# Side-chain replacements in a nanobody against a FeoC-like regulator

Our target is the FeoC-like transcriptional regulator from Azovibrio restrictus.

Target sequence: MTPSELRTYLRQRGQASLVDLVARFDTDPEVVRDVLGYWQRKGRIQEAAAGCGKTCSNCNNGPVVFYQWQE

Starting nanobody, numbered sequentially like the target: DVQLVESGGGLVNPGGSLRLSCAASGRTLSDYITGWFRQAPGKEREFVVAINRGGRTGDAVSLEGRFTISRDNAKNTVYLQINSLRPEDTAVYYCASSGLRYYVGPLEPDLVDYWGQGTLVTVSS

Computed backbone of the complex, before any changes:
Amino acid sequence: MTPSELRTYLRQRGQASLVDLVARFDTDPEVVRDVLGYWQRKGRIQEAAAGCGKTCSNCNNGPVVFYQWQE
Amino acid sequence: DVQLVESGGGLVNPGGSLRLSCAASGRTLSDYITGWFRQAPGKEREFVVAINRGGRTGDAVSLEGRFTISRDNAKNTVYLQINSLRPEDTAVYYCASSGLRYYVGPLEPDLVDYWGQGTLVTVSS
Repeated sequence: MTPSELRTYLRQRGQASLVDLVARFDTDPEVVRDVLGYWQRKGRIQEAAAGCGKTCSNCNNGPVVFYQWQE
Repeated sequence: DVQLVESGGGLVNPGGSLRLSCAASGRTLSDYITGWFRQAPGKEREFVVAINRGGRTGDAVSLEGRFTISRDNAKNTVYLQINSLRPEDTAVYYCASSGLRYYVGPLEPDLVDYWGQGTLVTVSS
């Protein structure tokens, strides 16, 4: 998984959770967090605070953080 | 204020070797990905090799392992060892520092936060 591949995926998808990204790229969560953090520090990714009731079918695992690309 | 200063460039014969240095200030290189790019006349800047926070390295496949990066944490310096030099290796070599830490693989220029001034390597033909 390259940082650019993650960018392209988020631009196409609109938003994704850490679990979605790890599953999509089959990549160590620590590496995925590193790339997300990098883009966040550049102002290119924002977190959508967990809209668990809006976006997940099961909230038993607590809030889910979604990431979205900022054009 | 982050500065990267390359040195060690020069004229070398084909088949020879050269070691480039990149001394940094304002950033601890061992905390981040540091790497080398090069730009031949009339060409775009291309990735050569990088080393991550954990000491893992990734190089461009086309370079056939002739380029080795190393790091001296005490001197806050990275090195590029270039072996079996060829005329097509003639280029300005740039030190590059990214805010990424763990990624291993090719680094695109837009992921580089700080560039050095470059050092010229000329391989005679």

Every structure and binding outcome here comes from computer prediction, and none from an assay.

## Serine 98 to glycine, leucine 111 to arginine

We begin by changing the nanobody's serine 98 to glycine and leucine 111 to arginine. This mutant is a far poorer predicted binder than its parent, the starting design. Both positions lie in the CDR3 loop, where Ser98 grazes the target's Tyr38 and Leu111 rests against its Pro3, Tyr38 and Trp39. The mutant has no reliable placement. A charge may suit that hydrophobic patch badly, but glycine could also loosen the loop.

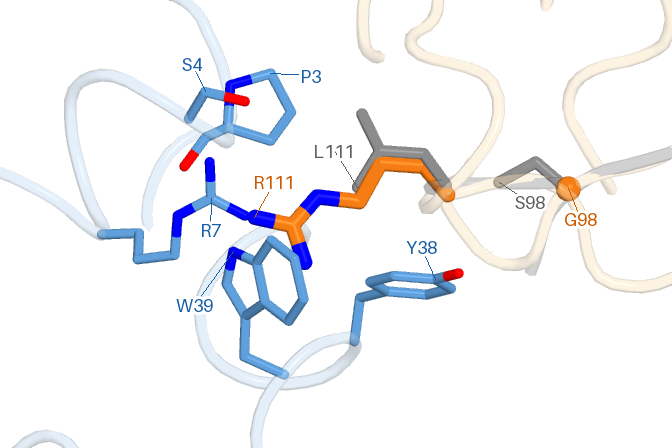
Arginine 111 and glycine 98 laid onto the parent's pose near target Pro3, Tyr38 and Trp39, with old side chains gray, new ones orange and target residues blue. Throughout, dashed lines are the polar contacts of just the one model drawn; the discussion ignores those that don't recur across predictions.

## Serine 98 to asparagine, leucine 100 to valine, tyrosine 102 to arginine

With serine 98 to asparagine, leucine 100 to valine and tyrosine 102 to arginine, predicted affinity is far lower. In the parent, Leu100 lies against target Asp34, Val35 and Tyr38, and Tyr102 against Glu30 and Asp34. Arginine might seem a natural partner for those acids, but the complex is too uncertain to single out any replacement.

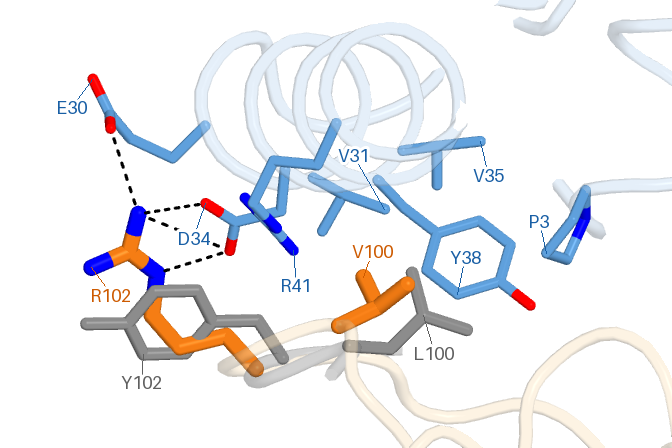
Leucine 100 to valine and tyrosine 102 to arginine, with target Glu30, Asp34, Val35 and Tyr38.

## Leucine 111 to valine

Changing leucine 111 to valine gives a far better predicted binder. Valine keeps the contacts with target Pro3, Tyr38 and Trp39, and the backbone hydrogen bond to Tyr38. Meanwhile, the nanobody's Glu108 gains a hydrogen bond to the backbone of target Ser4. Perhaps the shorter hydrophobic side chain lets the loop settle more snugly. This mutant becomes the parent.

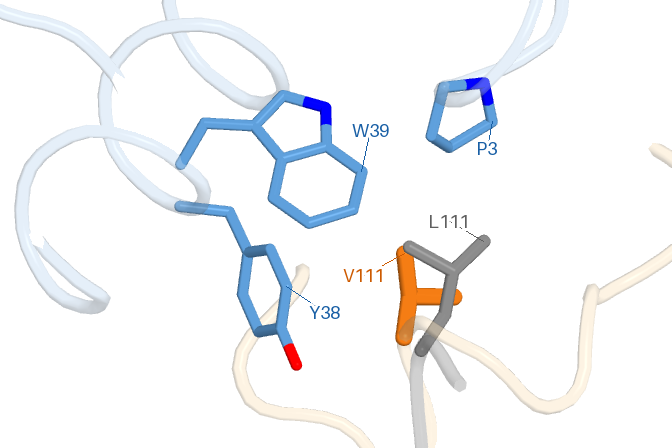
Leucine 111 to valine, beside target Pro3, Tyr38 and Trp39.

## Tyrosine 102 to tryptophan

Tyrosine 102 to tryptophan leaves predicted affinity about the same. Either ring lies against target Glu30 and Asp34, with a backbone hydrogen bond to Asp34. The extra bulk finds no new partner, and tyrosine stays.

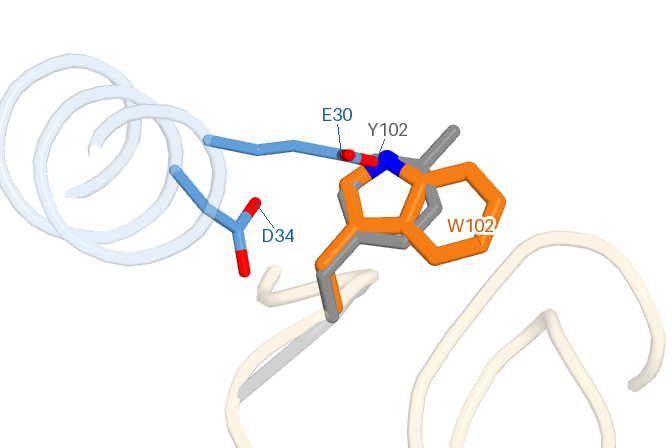
Tyrosine 102 to tryptophan, beside target Glu30 and Asp34.

## Serine 98 to histidine, tyrosine 102 to phenylalanine, valine 111 to glutamine

Now take serine 98 to histidine, tyrosine 102 to phenylalanine and valine 111 to glutamine. The result is a far poorer predicted binder. His98 makes no lasting contact, while Phe102 adds target Val31. Gln111 hydrogen-bonds to target Ser4 but stops packing against Pro3 and Tyr38, and the nanobody's Leu107 now meets Pro3.

Its Glu108 also loses the bond to the Ser4 backbone, Asp110 its salt bridge to Arg7, and Asp113 its hydrogen bond to Tyr38. Polar glutamine may unsettle this stretch, though its effect is not isolated.

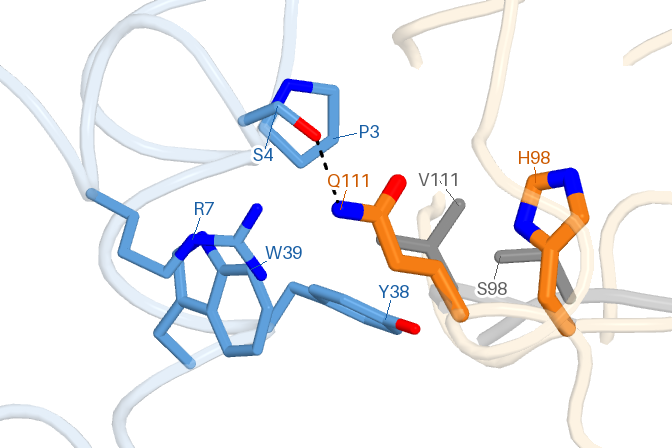
Valine 111 to glutamine and serine 98 to histidine, with target Pro3, Ser4, Arg7, Tyr38 and Trp39.

## Glutamate 108 to asparagine, valines 111 and 112 to tryptophan

Predicted affinity falls sharply with glutamate 108 to asparagine and valines 111 and 112 both to tryptophan. In the parent, Glu108 hydrogen-bonds to target Ser4, Val111 occupies the hydrophobic patch, and Val112 just brushes Tyr38. No dependable arrangement emerges for the mutant. Crowding by the large rings is plausible, as is a loss of reach at 108.

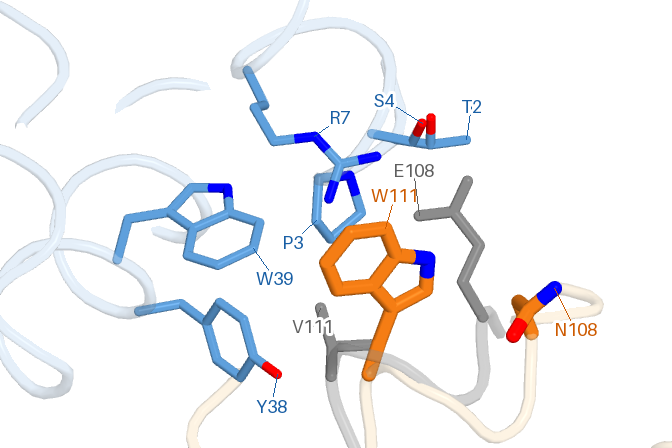
Valine 111 to tryptophan and glutamate 108 to asparagine, with target Pro3, Ser4, Tyr38 and Trp39.

## Tyrosine 103 to threonine

Tyrosine 103 to threonine makes a poorer predicted binder. The parent's tyrosine covers target Thr2, Pro3 and Val35, and its backbone hydrogen-bonds to Asp34. Threonine only skims Val31, Asp34 and Val35, so it is probably too small to span this surface. The nanobody's Arg101 also comes near the like-charged target Arg41.

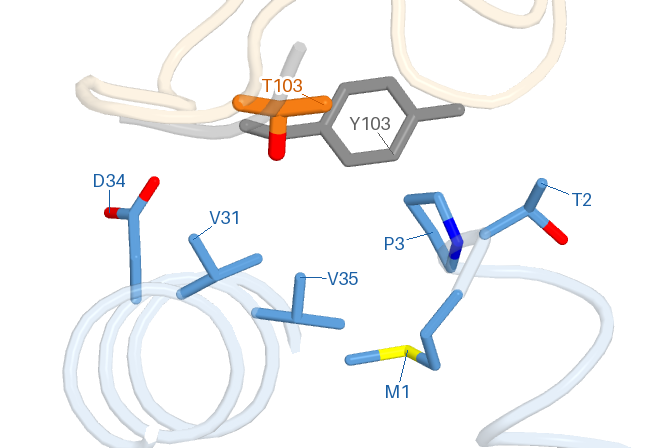
Tyrosine 103 to threonine, with target Thr2, Pro3, Val31, Asp34 and Val35.

## Serine 98 to alanine

For serine 98 to alanine, predicted affinity is lower. The faint contact with target Tyr38 disappears, and Glu108 loses its bond to the target's Ser4 backbone, although Tyr103 picks up Val31. The serine hydroxyl may help shape the loop, since its direct contact explains little.

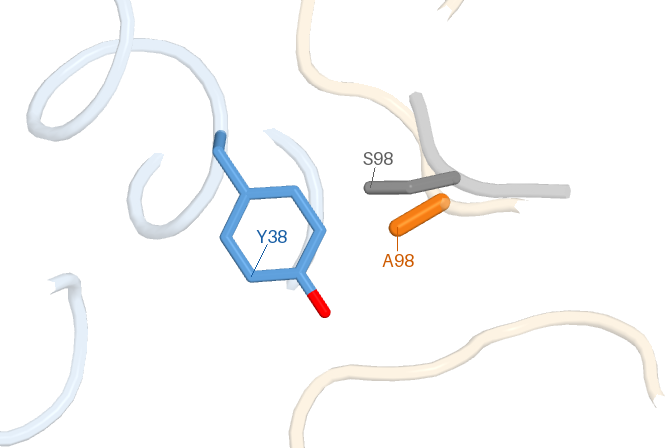
Serine 98 to alanine, near target Tyr38.

## Glycine 99 to arginine, tyrosine 103 to asparagine

Pairing glycine 99 to arginine with tyrosine 103 to asparagine yields a far poorer predicted binder. Its position on the target is unresolved. The parent's Gly99 backbone hydrogen-bonds to target Arg41, so an arginine here could meet repulsion. Asparagine also removes the ring at 103, and either replacement could contribute.

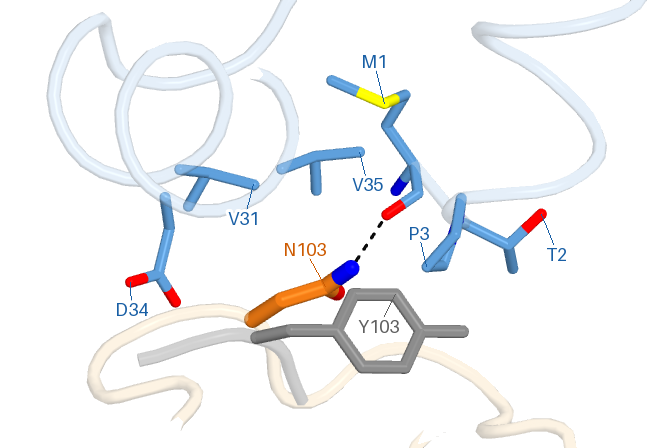
Tyrosine 103 to asparagine, with target Thr2, Pro3, Asp34 and Val35.

## Glycine 99 to glutamate

With glycine 99 to glutamate, the mutant is an essentially equal predicted binder. Glutamate keeps the backbone bond to target Arg41, leans on Tyr38 and forms a salt bridge with Lys42. These contacts do not explain the lack of gain, and the parent keeps glycine.

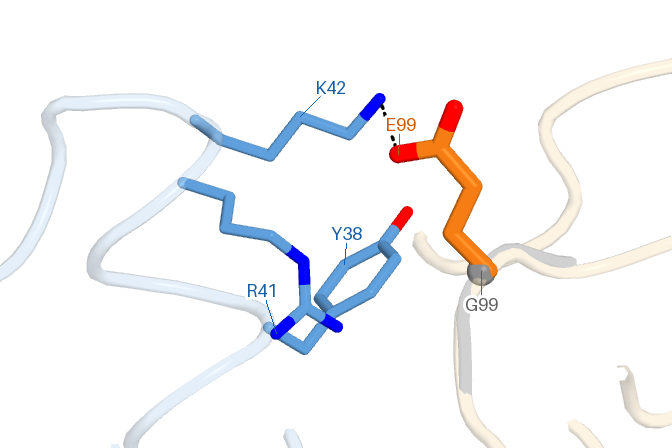
Glycine 99 to glutamate, with target Tyr38, Arg41 and Lys42.

## Aspartate 110 to tyrosine

Predicted affinity is much lower after changing aspartate 110 to tyrosine. The ring reaches target Trp39, but the salt bridge to Arg7 is gone, and the nanobody's Arg101 approaches target Arg41. Aromatic contact apparently cannot make up for the lost charge pair.

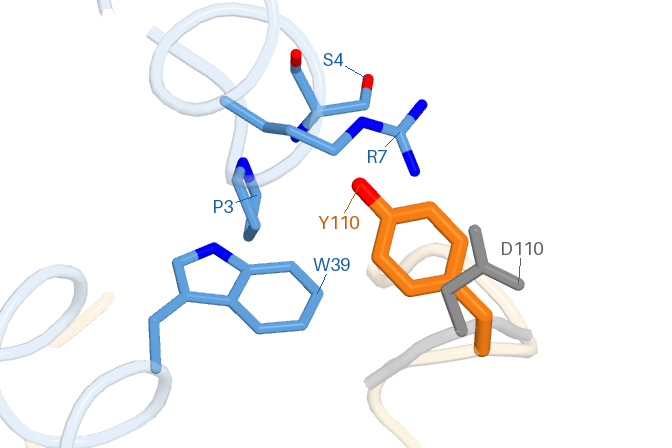
Aspartate 110 to tyrosine, with target Arg7 and Trp39.

## Arginine 101 to histidine, aspartate 113 to tyrosine

Arginine 101 to histidine together with aspartate 113 to tyrosine gives a much poorer predicted binder. His101 retains the backbone bond to target Asp34. Tyr113 still touches target Tyr38, but lacks the aspartate's hydrogen bond to it and the salt bridge to Lys42.

Elsewhere, the nanobody's Leu100 leaves Val35, Asp110 leaves Arg7, and the backbone bond to Tyr38 passes from Val111 to Asp110. Losing the acid at 113 is the likelier cause, though neither replacement is tested alone.

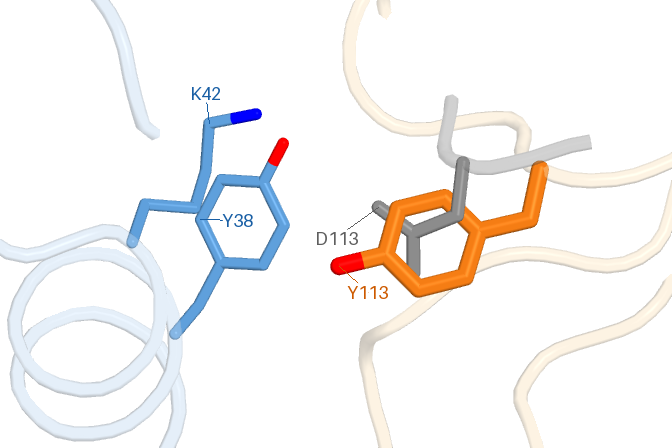
Aspartate 113 to tyrosine, with target Tyr38 and Lys42.

## Leucine 100 to arginine

Leucine 100 to arginine greatly lowers predicted affinity. Leucine fits against target Asp34, Val35 and Tyr38, whereas the mutant cannot be placed with any certainty. Despite the nearby acid, this spot seems to need hydrophobic packing.

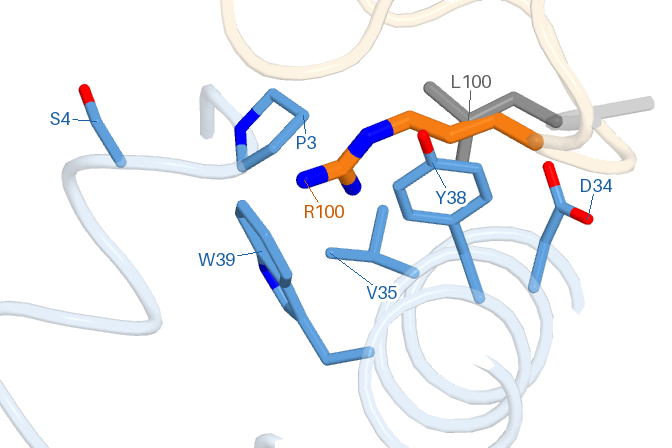
Arginine 100 laid onto the parent's pose, with target Asp34, Val35 and Tyr38.

## Leucine 100 to arginine, tyrosine 102 to lysine, aspartate 110 to tyrosine

Combine leucine 100 to arginine, tyrosine 102 to lysine and aspartate 110 to tyrosine, and we have a far poorer predicted binder. No trustworthy complex appears. The replacements at 100 and 110 each hurt alone, so we learn little about lysine beside target Glu30 and Asp34, except that it does not rescue them.

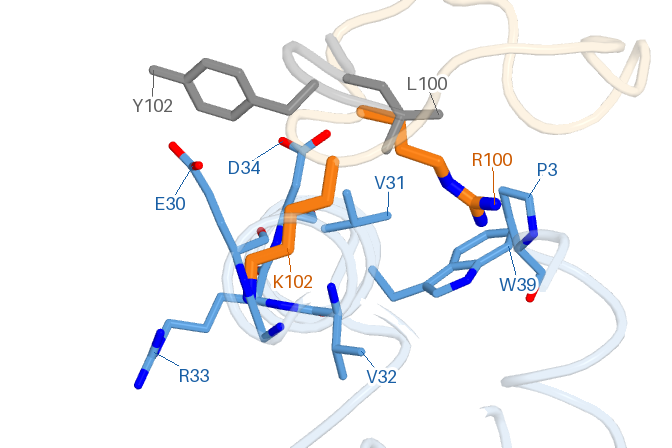
Arginine 100 and lysine 102 laid onto the parent's pose, with target Glu30, Val31 and Asp34.

## Glycine 99 to aspartate, tyrosine 102 to valine

With glycine 99 to aspartate and tyrosine 102 to valine, predicted affinity is higher. Asp99 keeps the backbone bond to target Arg41, and adds packing against Tyr38 and a salt bridge to Lys42. Val102 preserves the contacts with target Glu30 and Asp34, so a ring is evidently dispensable. Glutamate at 99 made the same contacts without benefit, so we cannot simply credit the salt bridge. Both replacements carry forward.

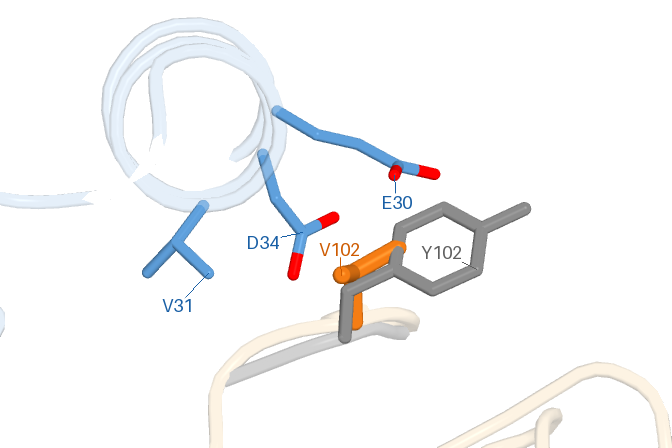
Tyrosine 102 to valine, with target Glu30, Val31 and Asp34.

## Serine 30 to glycine, valine 104 to serine, aspartate 110 to glutamate

Next come serine 30 to glycine, valine 104 to serine and aspartate 110 to glutamate. This mutant is a better predicted binder. Positions 30, in CDR1, and 104, in CDR3, make no persistent target contact before or after. Glu110 keeps the salt bridge to target Arg7 and also reaches Trp39, while Glu108 loses some packing against Ser4. The longer acid may explain the gain, but the other replacements could act indirectly. All three enter the parent.

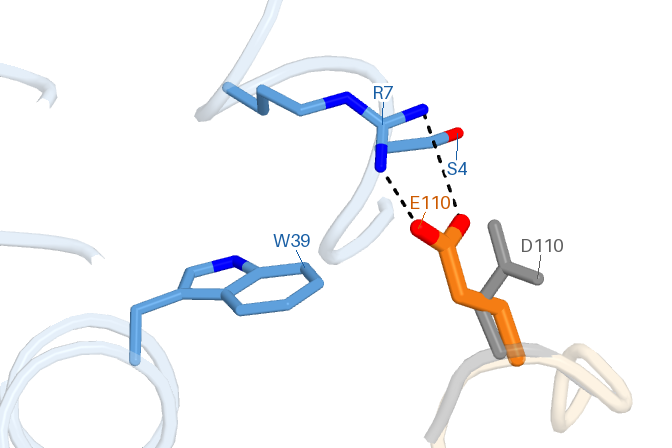
Aspartate 110 to glutamate, with target Ser4, Arg7 and Trp39.

## Arginine 101 to lysine

Arginine 101 to lysine leaves predicted affinity roughly unchanged. Lysine avoids the close approach to target Arg41 and keeps the backbone bond to Asp34. That repulsion seems to cost little, and arginine stays.

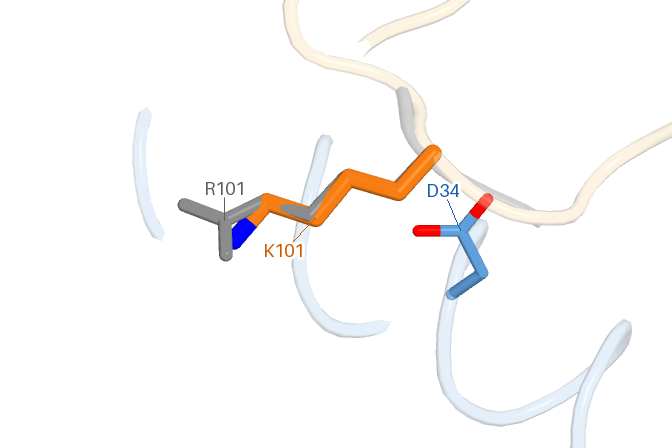
Arginine 101 to lysine, beside target Asp34.

## What this target asks of a binder

The best design carries Gly30, Asp99, Val102, Ser104, Glu110 and Val111. It is a far better predicted binder than the start, with a confidently modelled interface.

Final sequence: DVQLVESGGGLVNPGGSLRLSCAASGRTLGDYITGWFRQAPGKEREFVVAINRGGRTGDAVSLEGRFTISRDNAKNTVYLQINSLRPEDTAVYYCASSDLRVYSGPLEPEVVDYWGQGTLVTVSS

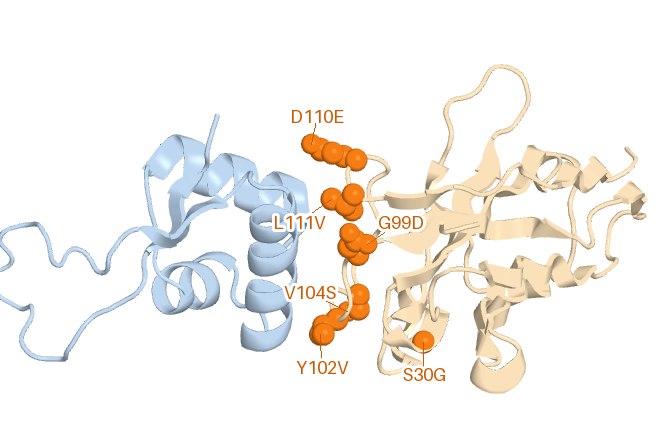
The final complex, with the target pale blue, the nanobody pale orange and side chains that differ from the start as orange spheres.

CDR3 carries the interface, against a mostly helical target surface. At its core, the predictions favor hydrophobic packing: leucine at 100 against target Val35 and Tyr38, tyrosine at 103 across Thr2, Pro3 and Val35, and compact valine at 111 against Pro3, Tyr38 and Trp39.

Around that core they favor acids, with Glu108 hydrogen-bonding to target Thr2 and Ser4, Glu110 paired with Arg7, and Asp113 with Lys42. Position 99 also accepts an acid facing Lys42. Positions 101 and 102 bond to target Asp34 through their backbones and tolerate some variety, while serine is preferred at 98.

The predictions argue against arginine at 100, a small side chain at 103 and trading away the acid at 110. Tyrosine at 113 and polar or very bulky residues at 111 also look unfavorable, although that evidence comes only from combined replacements.